# Tuning a nanobody against a DUF1233 family excisionase

The target is a DUF1233 family excisionase from Alkalinema sp. RU_4_3.

Target sequence: MNRDLMRGSEVRALLGISKKTLQRYRDDDWHEGIHYFKPKQQCYYNRPLIEDWIRNHGSDPAAHQRAMEAWLKANQTQKRSRG

Starting nanobody, numbered sequentially along the chain: QVQLQESGGGLVQAGGSLRLSCAASGNVILIKLMGWYRQAPGKERELVASITNKGGTYYADSVKGRFTISRDNAKNTVYLQMNSLKPEDTAVYYCAAANSANSRTARLPESNVYYWGQGTQVTVSS

Predicted starting complex, target first:
């Protein structure tokens, strides 16, 4: 089961935010392909990185930067291994 | 890891024009906002212009109407067109990038800059 992906309603419940605030986070703070994915019209959210952002973006933004880079590196490594 | 490479600096007479380019490479998906800072000898570095992924722009008052920032998403490159140059524009110009934006203002505070270029010299002679 893929507990690492959330739908928008789950993110809003987790953070206690409105749809409008969720869109602002996508626009300003979150990166498509990292924090969320839009394969068609609906967004799916990367739970580990959303949770790390919650913990760190205000107090230690460098830690979240490293988390994003680590996720990208791991994702690129998985892609290369299959090729 | 993101690398920023500036080009297009040089010597120009007052009233002339230059176009700076900043090409981004590496994990460019991490960039939300790019811009240009400049630093003249003995001065603090100052924000000149910035542009978001969605095309929102910011300009310092000292360059409004003379400088235009733009981007080419296919090339991951940002441009600064500098017209009507003055000796006061003489500085090292640094490309800068951040991993977050404020879509309403498009400002790029120095504390938010995560990636810097090496700088390109612009010299405006009288």
């Amino acid at each position: 089961m893929n507990r690492d992906l959330m739908r928008g309603s789950e993110v809003r419940a987790l953070l206690g935010i409105s749809k409008k605030t969720l869109q602002r986070y996508r626009d300003d703070d979150w990166h498509e392909g990292i924090h969320y994915f839009k394969p068609k019209q609906q967004c799916y959210y990367n739970r580990p990185l959303i949770e790390d952002w919650i913990r760190n973006h205000g107090s230690d933004p460098a830690a979240h930067q490293r988390a994003m880079e680590a996720w990208l590196k791991a994702n690129q490594t998985q892609k290369r291994s299959r090729g | 890891q993101v690398q920023l490479q500036e080009s297009g600096g040089g010597l120009v007479q007052a009233g002339g024009s230059l176009r700076l380019s900043c090409a981004a490479s590496g994990n460019v998906i991490l960039i939300k906002l790019m811009g240009w800072y400049r630093q003249a000898p003995g001065k603090e570095r100052e924000l000149v212009a910035s542009i978001t992924n969605k095309g929102g722009t910011y300009y310092a008052d000292s360059v409004k109407g003379r400088f235009t920032i733009s981007r080419d998403n296919a090339k991951n490159t940002v441009y600064l067109q500098m017209n009507s140059l003055k000796p006061e524009d003489t500085a090292v110009y640094y490309c800068a990038a951040a991993n977050s934006a404020n879509s309403r203002t498009a400002r790029l505070p120095e504390s938010n800059v995560y990636y810097w270029g090496q700088g390109t010299q612009v010299t405006v002679s009288s």

Every structure and binding outcome here is a computed prediction, with no experiment behind it.

## 1. Serine at position 99

Asn99, in the binder's CDR3, hydrogen-bonds to target Gln65 and, through its backbone, to target His31. With serine in its place, is binding preserved, improved or reduced?

Prediction: Improved.

Serine keeps both bonds, while binder Lys32 gains packing against target Asp28 and Asp29. The smaller side chain may let the loops settle closer. This variant becomes the template, the design on which further mutations are made.

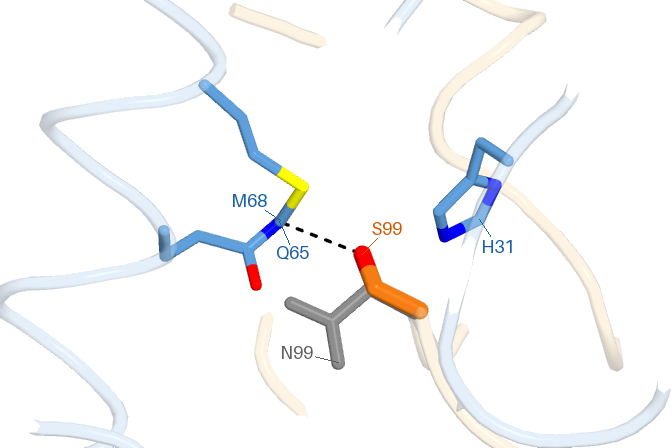
Serine in place of Asn99 near target His31, Gln65 and Met68, with the old side chain gray, the new one orange and target residues blue. Here and below, any dashes link polar atoms that lie close in one sampled model; some don't hold up in repeat predictions, and the text doesn't count them.

## 2. Tyrosine at position 29

In CDR1, Ile29 rests against target Gly33, Ile34 and Leu72, and its backbone bonds to target His31. Does tyrosine here make a better binder than the template?

Prediction: No, a poorer one.

The backbone bond and Leu72 contact survive, but the packing on Gly33 and Ile34 goes. A long, flat ring probably fits this patch less well than branched isoleucine. Ile29 stays.

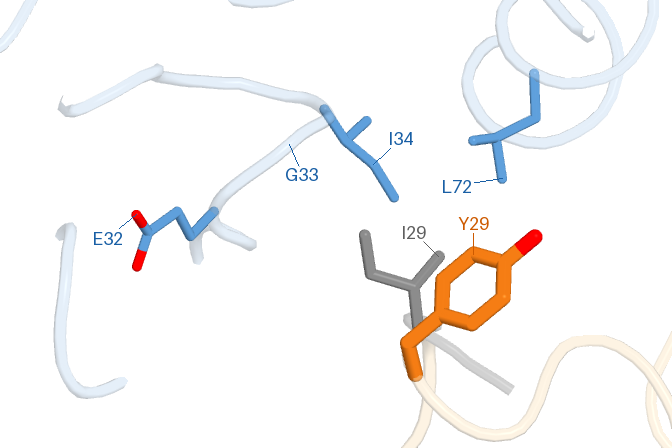
Tyrosine in place of Ile29, with target Glu32, Gly33, Ile34 and Leu72.

## 3. Phenylalanine at position 114

Tyr114 in CDR3 lies against Ala62 and Gln65 on a target helix. What does phenylalanine in its place do to affinity?

Prediction: Raises it.

The ring keeps those contacts and also reaches target Pro61. Tyrosine's hydroxyl had no hydrogen bond to the target, so removing it plausibly allows a snugger nonpolar fit. Phe114 joins the template.

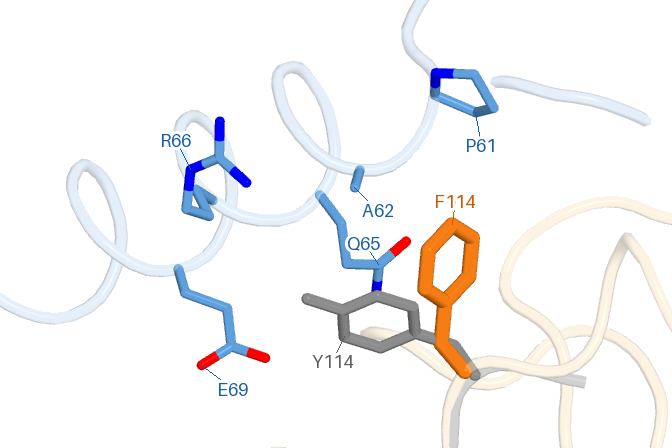
Phenylalanine in place of Tyr114, with target Pro61, Ala62, Gln65, Arg66 and Glu69.

## 4. Positions 100, 101 and 112

This CDR3 variant has arginine in place of Ser100, valine in place of Ala101 and aspartate in place of Asn112. Ser100 hydrogen-bonds to target Asp29, Ala101 pairs backbones with target Asp28, and Asn112 has no stable contact. Should we prioritize it?

Prediction: Yes, binding rises.

Arg100 forms a salt bridge with Asp29, and Val101 adds packing on Asp28 while keeping the backbone bond. Asp112 stays off the target, and binder Ser103 loses its backbone bond to Asp28. A positive charge suits this acidic stretch, but the mutations cannot be credited separately. All three are carried forward.

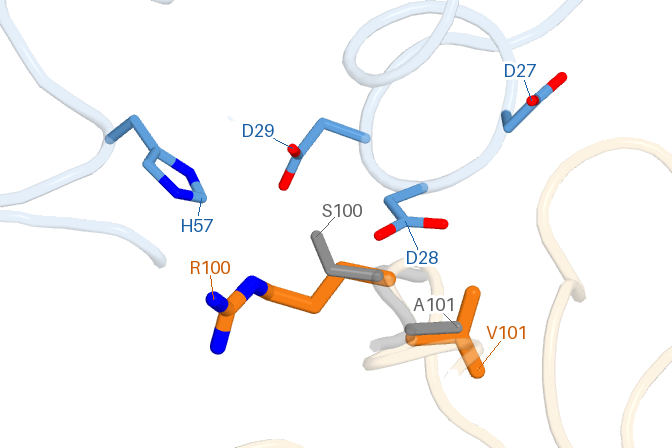
Arginine in place of Ser100 and valine in place of Ala101, with target Asp27, Asp28, Asp29 and His57.

## 5. Positions 27, 32 and 115

In CDR1, proline replaces Asn27, which touches target Leu72, and arginine replaces Lys32, which bonds to the target backbone at Arg26, Asp27 and Trp30. In CDR3, leucine replaces Tyr115, which hydrogen-bonds to target Gln65 and Glu69. Would you expect this to loosen the binder's hold?

Prediction: Yes, by a lot.

Pro27 touches Glu69 instead of Leu72, Arg32 trades the Arg26 and Asp27 bonds for one to target Asp28, and Leu115 has no lasting contact. Binder Ile29 also leaves target Ile34 and Leu72, and binder Ser99 lets go of Gln65. Scattered new contacts apparently cannot offset such widespread disruption. The template stands.

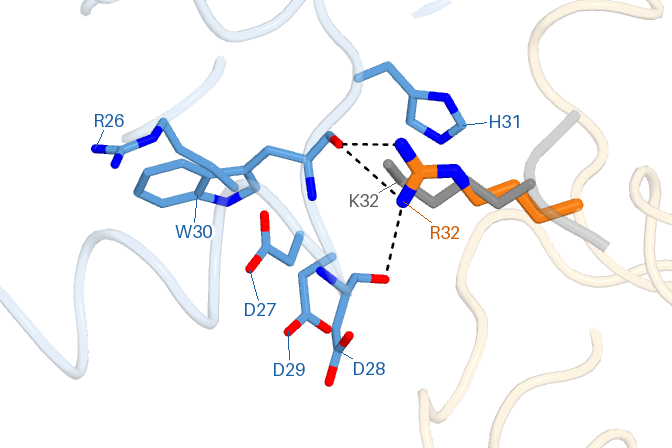
Arginine in place of Lys32, with target Arg26, Asp27, Asp28, Asp29, Trp30 and His31.

## 6. Positions 27, 100 and 101

Here glutamate replaces Asn27, which touches target Leu72. Tyrosine replaces Arg100, the partner of target Asp29, and threonine replaces Val101, which sits on target Asp28. Is binding preserved, improved or reduced?

Prediction: Reduced.

Glu27 still touches Leu72 but brings a negative charge near target Glu69. Tyr100 gives up the salt bridge and leans on target His57. Thr101 keeps valine's contacts, and binder Ser103 regains its backbone bond to Asp28. Poorer charge matching is a likely cause, and the variant is dropped.

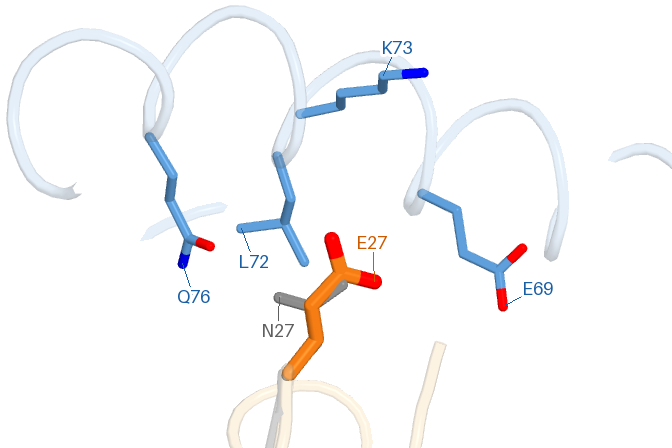
Glutamate in place of Asn27, with target Glu69, Leu72, Lys73 and Gln76.

## 7. Positions 30, 100 and 114

Leu30 in CDR1 nestles against target Ile34, Met68, Glu69 and Leu72. This variant puts isoleucine there, threonine in place of the salt-bridging Arg100, and tryptophan in place of Phe114, on the helix at target Pro61. Is it a better binder than the template?

Prediction: No, a far poorer one.

The modelled binding position is too uncertain to read contacts from. Reshaping two hydrophobic side chains while removing a charge may be too much, though no single mutation can be blamed. None is kept.

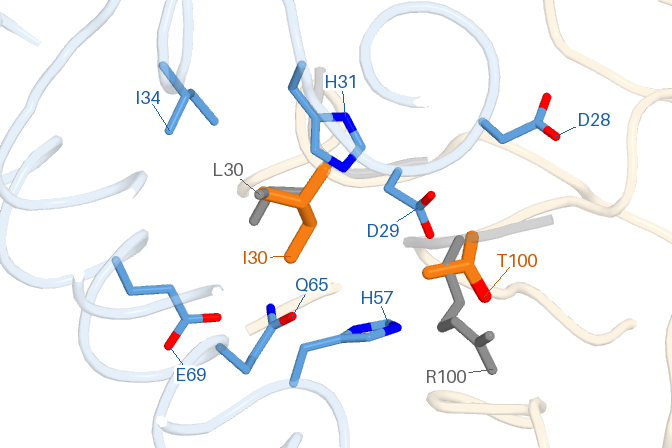
Isoleucine in place of Leu30 and threonine in place of Arg100, with target Asp28, Asp29, His31, Ile34, His57, Gln65 and Glu69.

## 8. Positions 31, 114 and 115

Threonine replaces Ile31, a CDR1 residue that only grazes target His31. Leucine replaces Phe114, which covers target Pro61, Ala62 and Gln65, and histidine replaces Tyr115, which bonds to target Gln65 and Glu69. What does this do to affinity?

Prediction: Reduces it sharply.

Thr31 has no stable contact, and Leu114 and His115 reach only Gln65. Binder Leu30 picks up target His31, while binder Lys32 loses target Asp29. The smaller side chains seem unable to span the helix, although the change at 31 may contribute too. The template is unchanged.

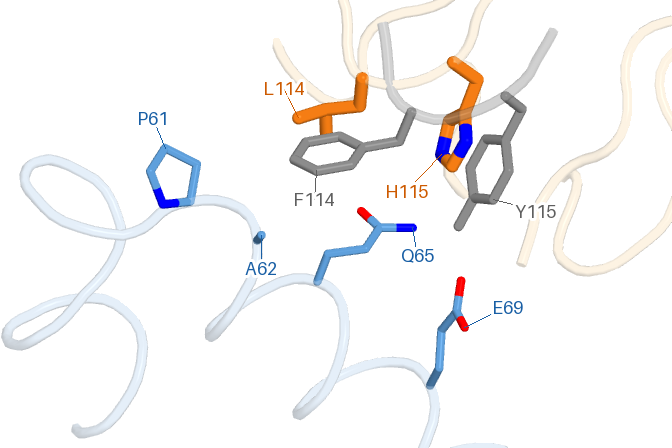
Leucine in place of Phe114 and histidine in place of Tyr115, with target Pro61, Ala62, Gln65 and Glu69.

## 9. Glutamine at position 33

Leu33 in CDR1 makes no lasting contact with the target. Should we prioritize glutamine in its place?

Prediction: No particular reason to; binding is about the same.

Glutamine does not engage the target either, which probably explains the tolerance. Leu33 stays.

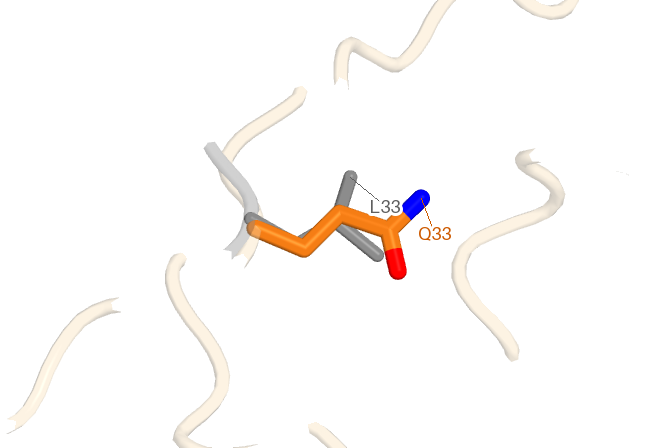
Glutamine in place of Leu33, with no target residue close enough to draw.

## 10. Positions 52, 53 and 102

Serine replaces Thr52 and lysine replaces Asn53, CDR2 residues with no stable target contact. Aspartate replaces Asn102 in CDR3, which just brushes target Asp28. Would you expect a looser hold?

Prediction: No, a tighter one.

The contacts do not explain this. Ser52 and Lys53 remain off the target, and Asp102 sits near the like charge of Asp28, which would normally be a cost. Loop shape or longer-range electrostatics might be involved. All three enter the template.

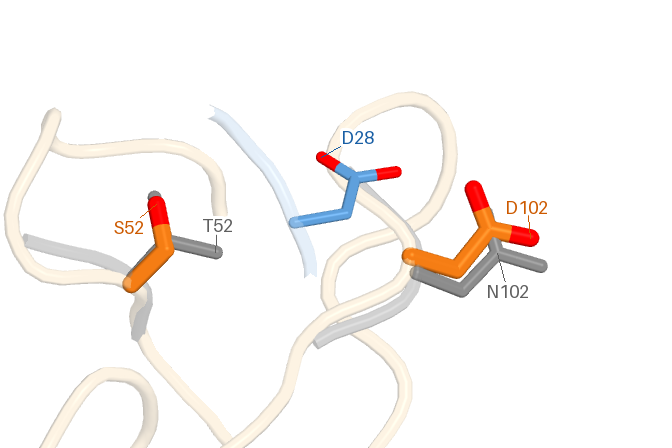
Aspartate in place of Asn102 and serine in place of Thr52, with target Asp28.

## 11. Positions 27, 29 and 100

Aspartate replaces Asn27, which touches target Leu72 and now also bonds to target Gln76. Serine replaces Ile29, on the Gly33, Ile34 and Leu72 patch, and lysine replaces Arg100, paired with target Asp29. Is binding preserved, improved or reduced?

Prediction: Reduced.

Asp27 keeps Leu72 but loses Gln76, and Ser29 retains only its backbone bond to target His31. Lys100 merely skims target Asp28, Asp29 and His57, so a positive charge does not guarantee the salt bridge. Any of these losses could contribute, and the variant is set aside.

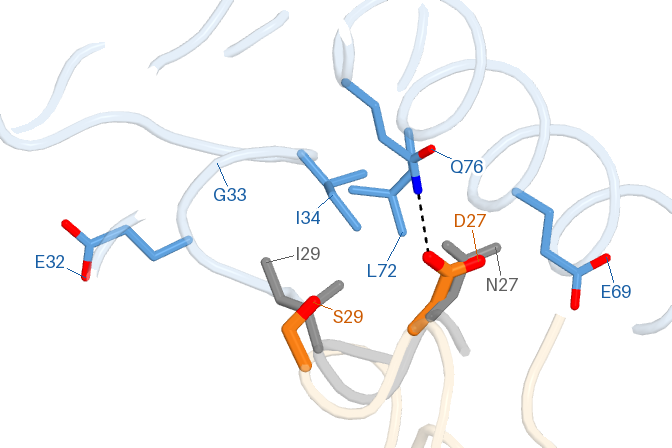
Serine in place of Ile29 and aspartate in place of Asn27, with target Glu32, Gly33, Ile34, Glu69, Leu72 and Gln76.

## 12. Leucine at position 102

Binder Asp102 lies close to target Asp28, and both are negatively charged. Does leucine in its place make a better binder than the template?

Prediction: No, a much poorer one.

Leucine removes the like charge but finds no stable contact, and binder Ser103 loses its hydrogen bond to Asp28. A small polar residue, whether asparagine or aspartate, may help shape the loop so that Ser103 can reach. Asp102 stays.

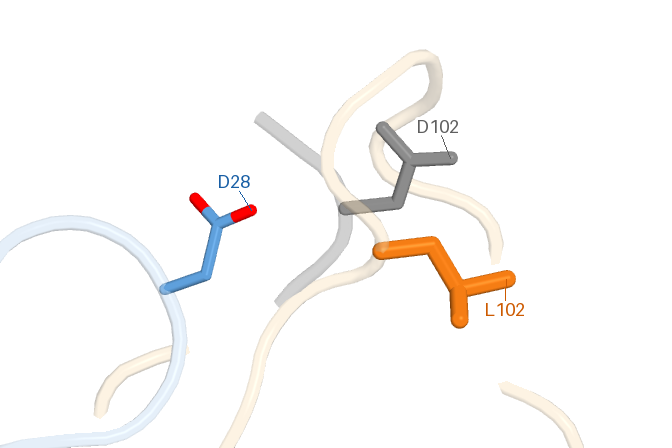
Leucine in place of Asp102, with target Asp28.

## 13. Phenylalanine at position 101

Binder Val101 sits against target Asp28, and their backbones are hydrogen-bonded. What does phenylalanine in its place do to affinity?

Prediction: Reduces it greatly.

The backbone bond remains, but the packing disappears. Valine and threonine both fit against Asp28, so the ring is probably too bulky to tuck in. The template keeps Val101.

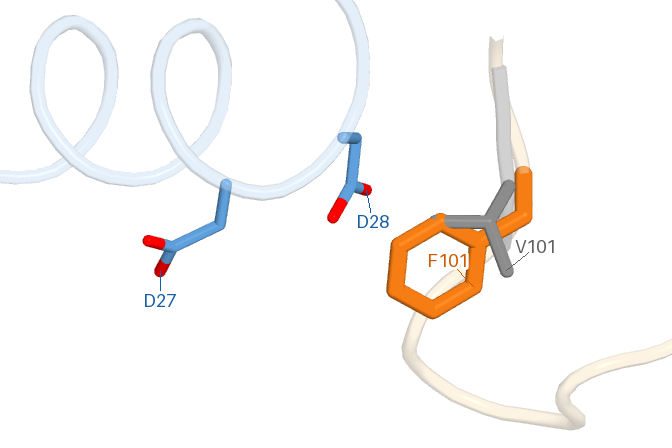
Phenylalanine in place of Val101, with target Asp27 and Asp28.

## 14. Valine at position 54

Lys54 in CDR2 forms a salt bridge with target Asp27. Should we prioritize valine in its place?

Prediction: No particular reason to; binding is essentially unchanged.

The bridge vanishes and valine adds no contact. The pair may be exposed enough that water competes for both charges, leaving little net benefit. Lys54 is retained.

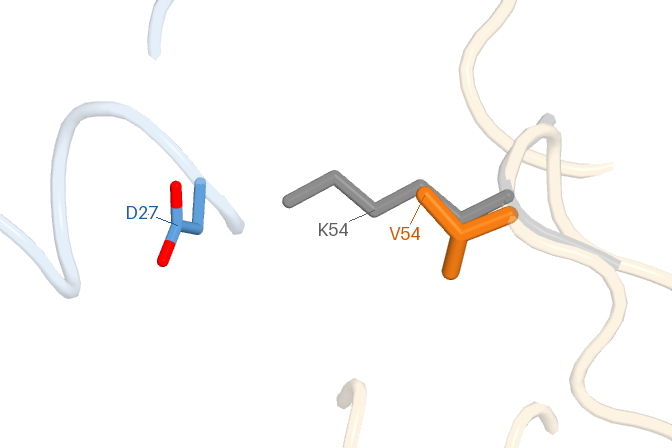
Valine in place of Lys54, with target Asp27.

## 15. Alanine at position 99

Binder Ser99 bonds to target Gln65 and, through its backbone, to target His31. Would you expect alanine here to loosen the hold?

Prediction: Yes, it loosens.

Without the hydroxyl, only the His31 bond remains. Taken with asparagine's result, this suggests the position needs to be small yet able to hydrogen-bond. Ser99 stays.

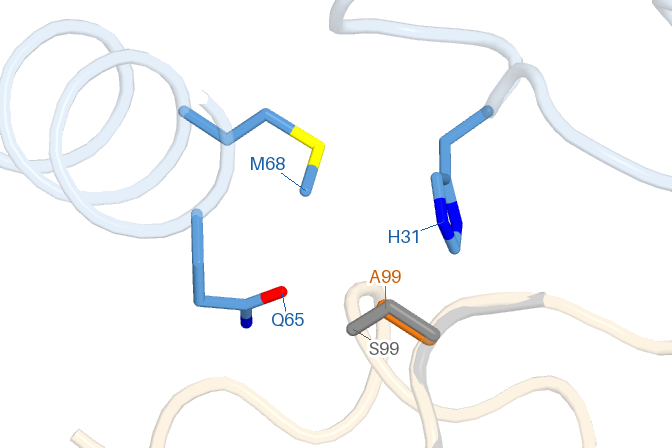
Alanine in place of Ser99, with target His31, Gln65 and Met68.

## 16. Arginine at position 32

Binder Lys32 bonds to the target backbone at Arg26, Asp27 and Trp30, and lies against the stretch from Asp28 to His31. With arginine as the only mutation, is binding preserved, improved or reduced?

Prediction: Greatly reduced.

Arginine bonds to the backbone of Asp27, Asp28 and Trp30, and to His31, but loses the Arg26 bond and the packing on Asp29 and Trp30. Lysine's compact ammonium tip probably fits this cluster of backbone oxygens better than a broad, flat guanidinium. The same mutation may account for much of the predicted loss in variant 5. Lys32 stays.

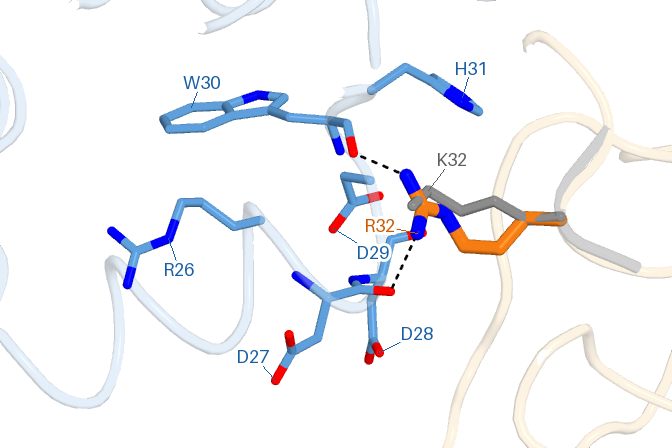
Arginine in place of Lys32, with target Arg26, Asp27, Asp28, Asp29, Trp30 and His31.

## What this target wants from a binder

The best design is variant 10, predicted to bind far better than the start, with a confidently modelled interface. Its changes are Ser52, Lys53, Ser99, Arg100, Val101, Asp102, Asp112 and Phe114.

Final sequence: QVQLQESGGGLVQAGGSLRLSCAASGNVILIKLMGWYRQAPGKERELVASISKKGGTYYADSVKGRFTISRDNAKNTVYLQMNSLKPEDTAVYYCAAASRVDSRTARLPESDVFYWGQGTQVTVSS

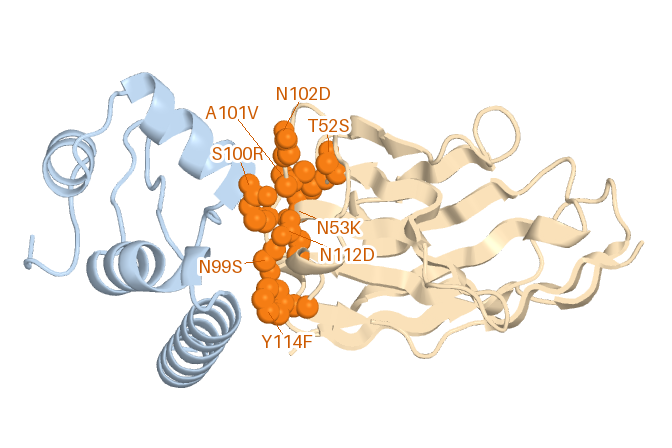
The final complex, with the target pale blue, the binder pale orange and the side chains that differ from the start as orange spheres.

Along the target's acidic stretch, from Arg26 to His31, the predictions favor lysine at binder position 32, a compact side chain at 101 and a small polar one at 102, next to the hydrogen-bonding Ser103. Arginine looks best suited to 100, though it was never changed alone.

On the target's Ile34, Met68 and Leu72 patch, they favor keeping the binder's aliphatic Ile29 and Leu30, with neutral Asn27 alongside. Around target Gln65, they favor serine at 99, phenylalanine at 114 and tyrosine at 115. The evidence for 27, 30 and 115 comes only from combined mutations.

They argue against arginine at 32, large rings at 29 or 101, leucine at 102, alanine at 99 and, more tentatively, acids at 27. Glutamine at 33 and valine at 54 make little predicted difference.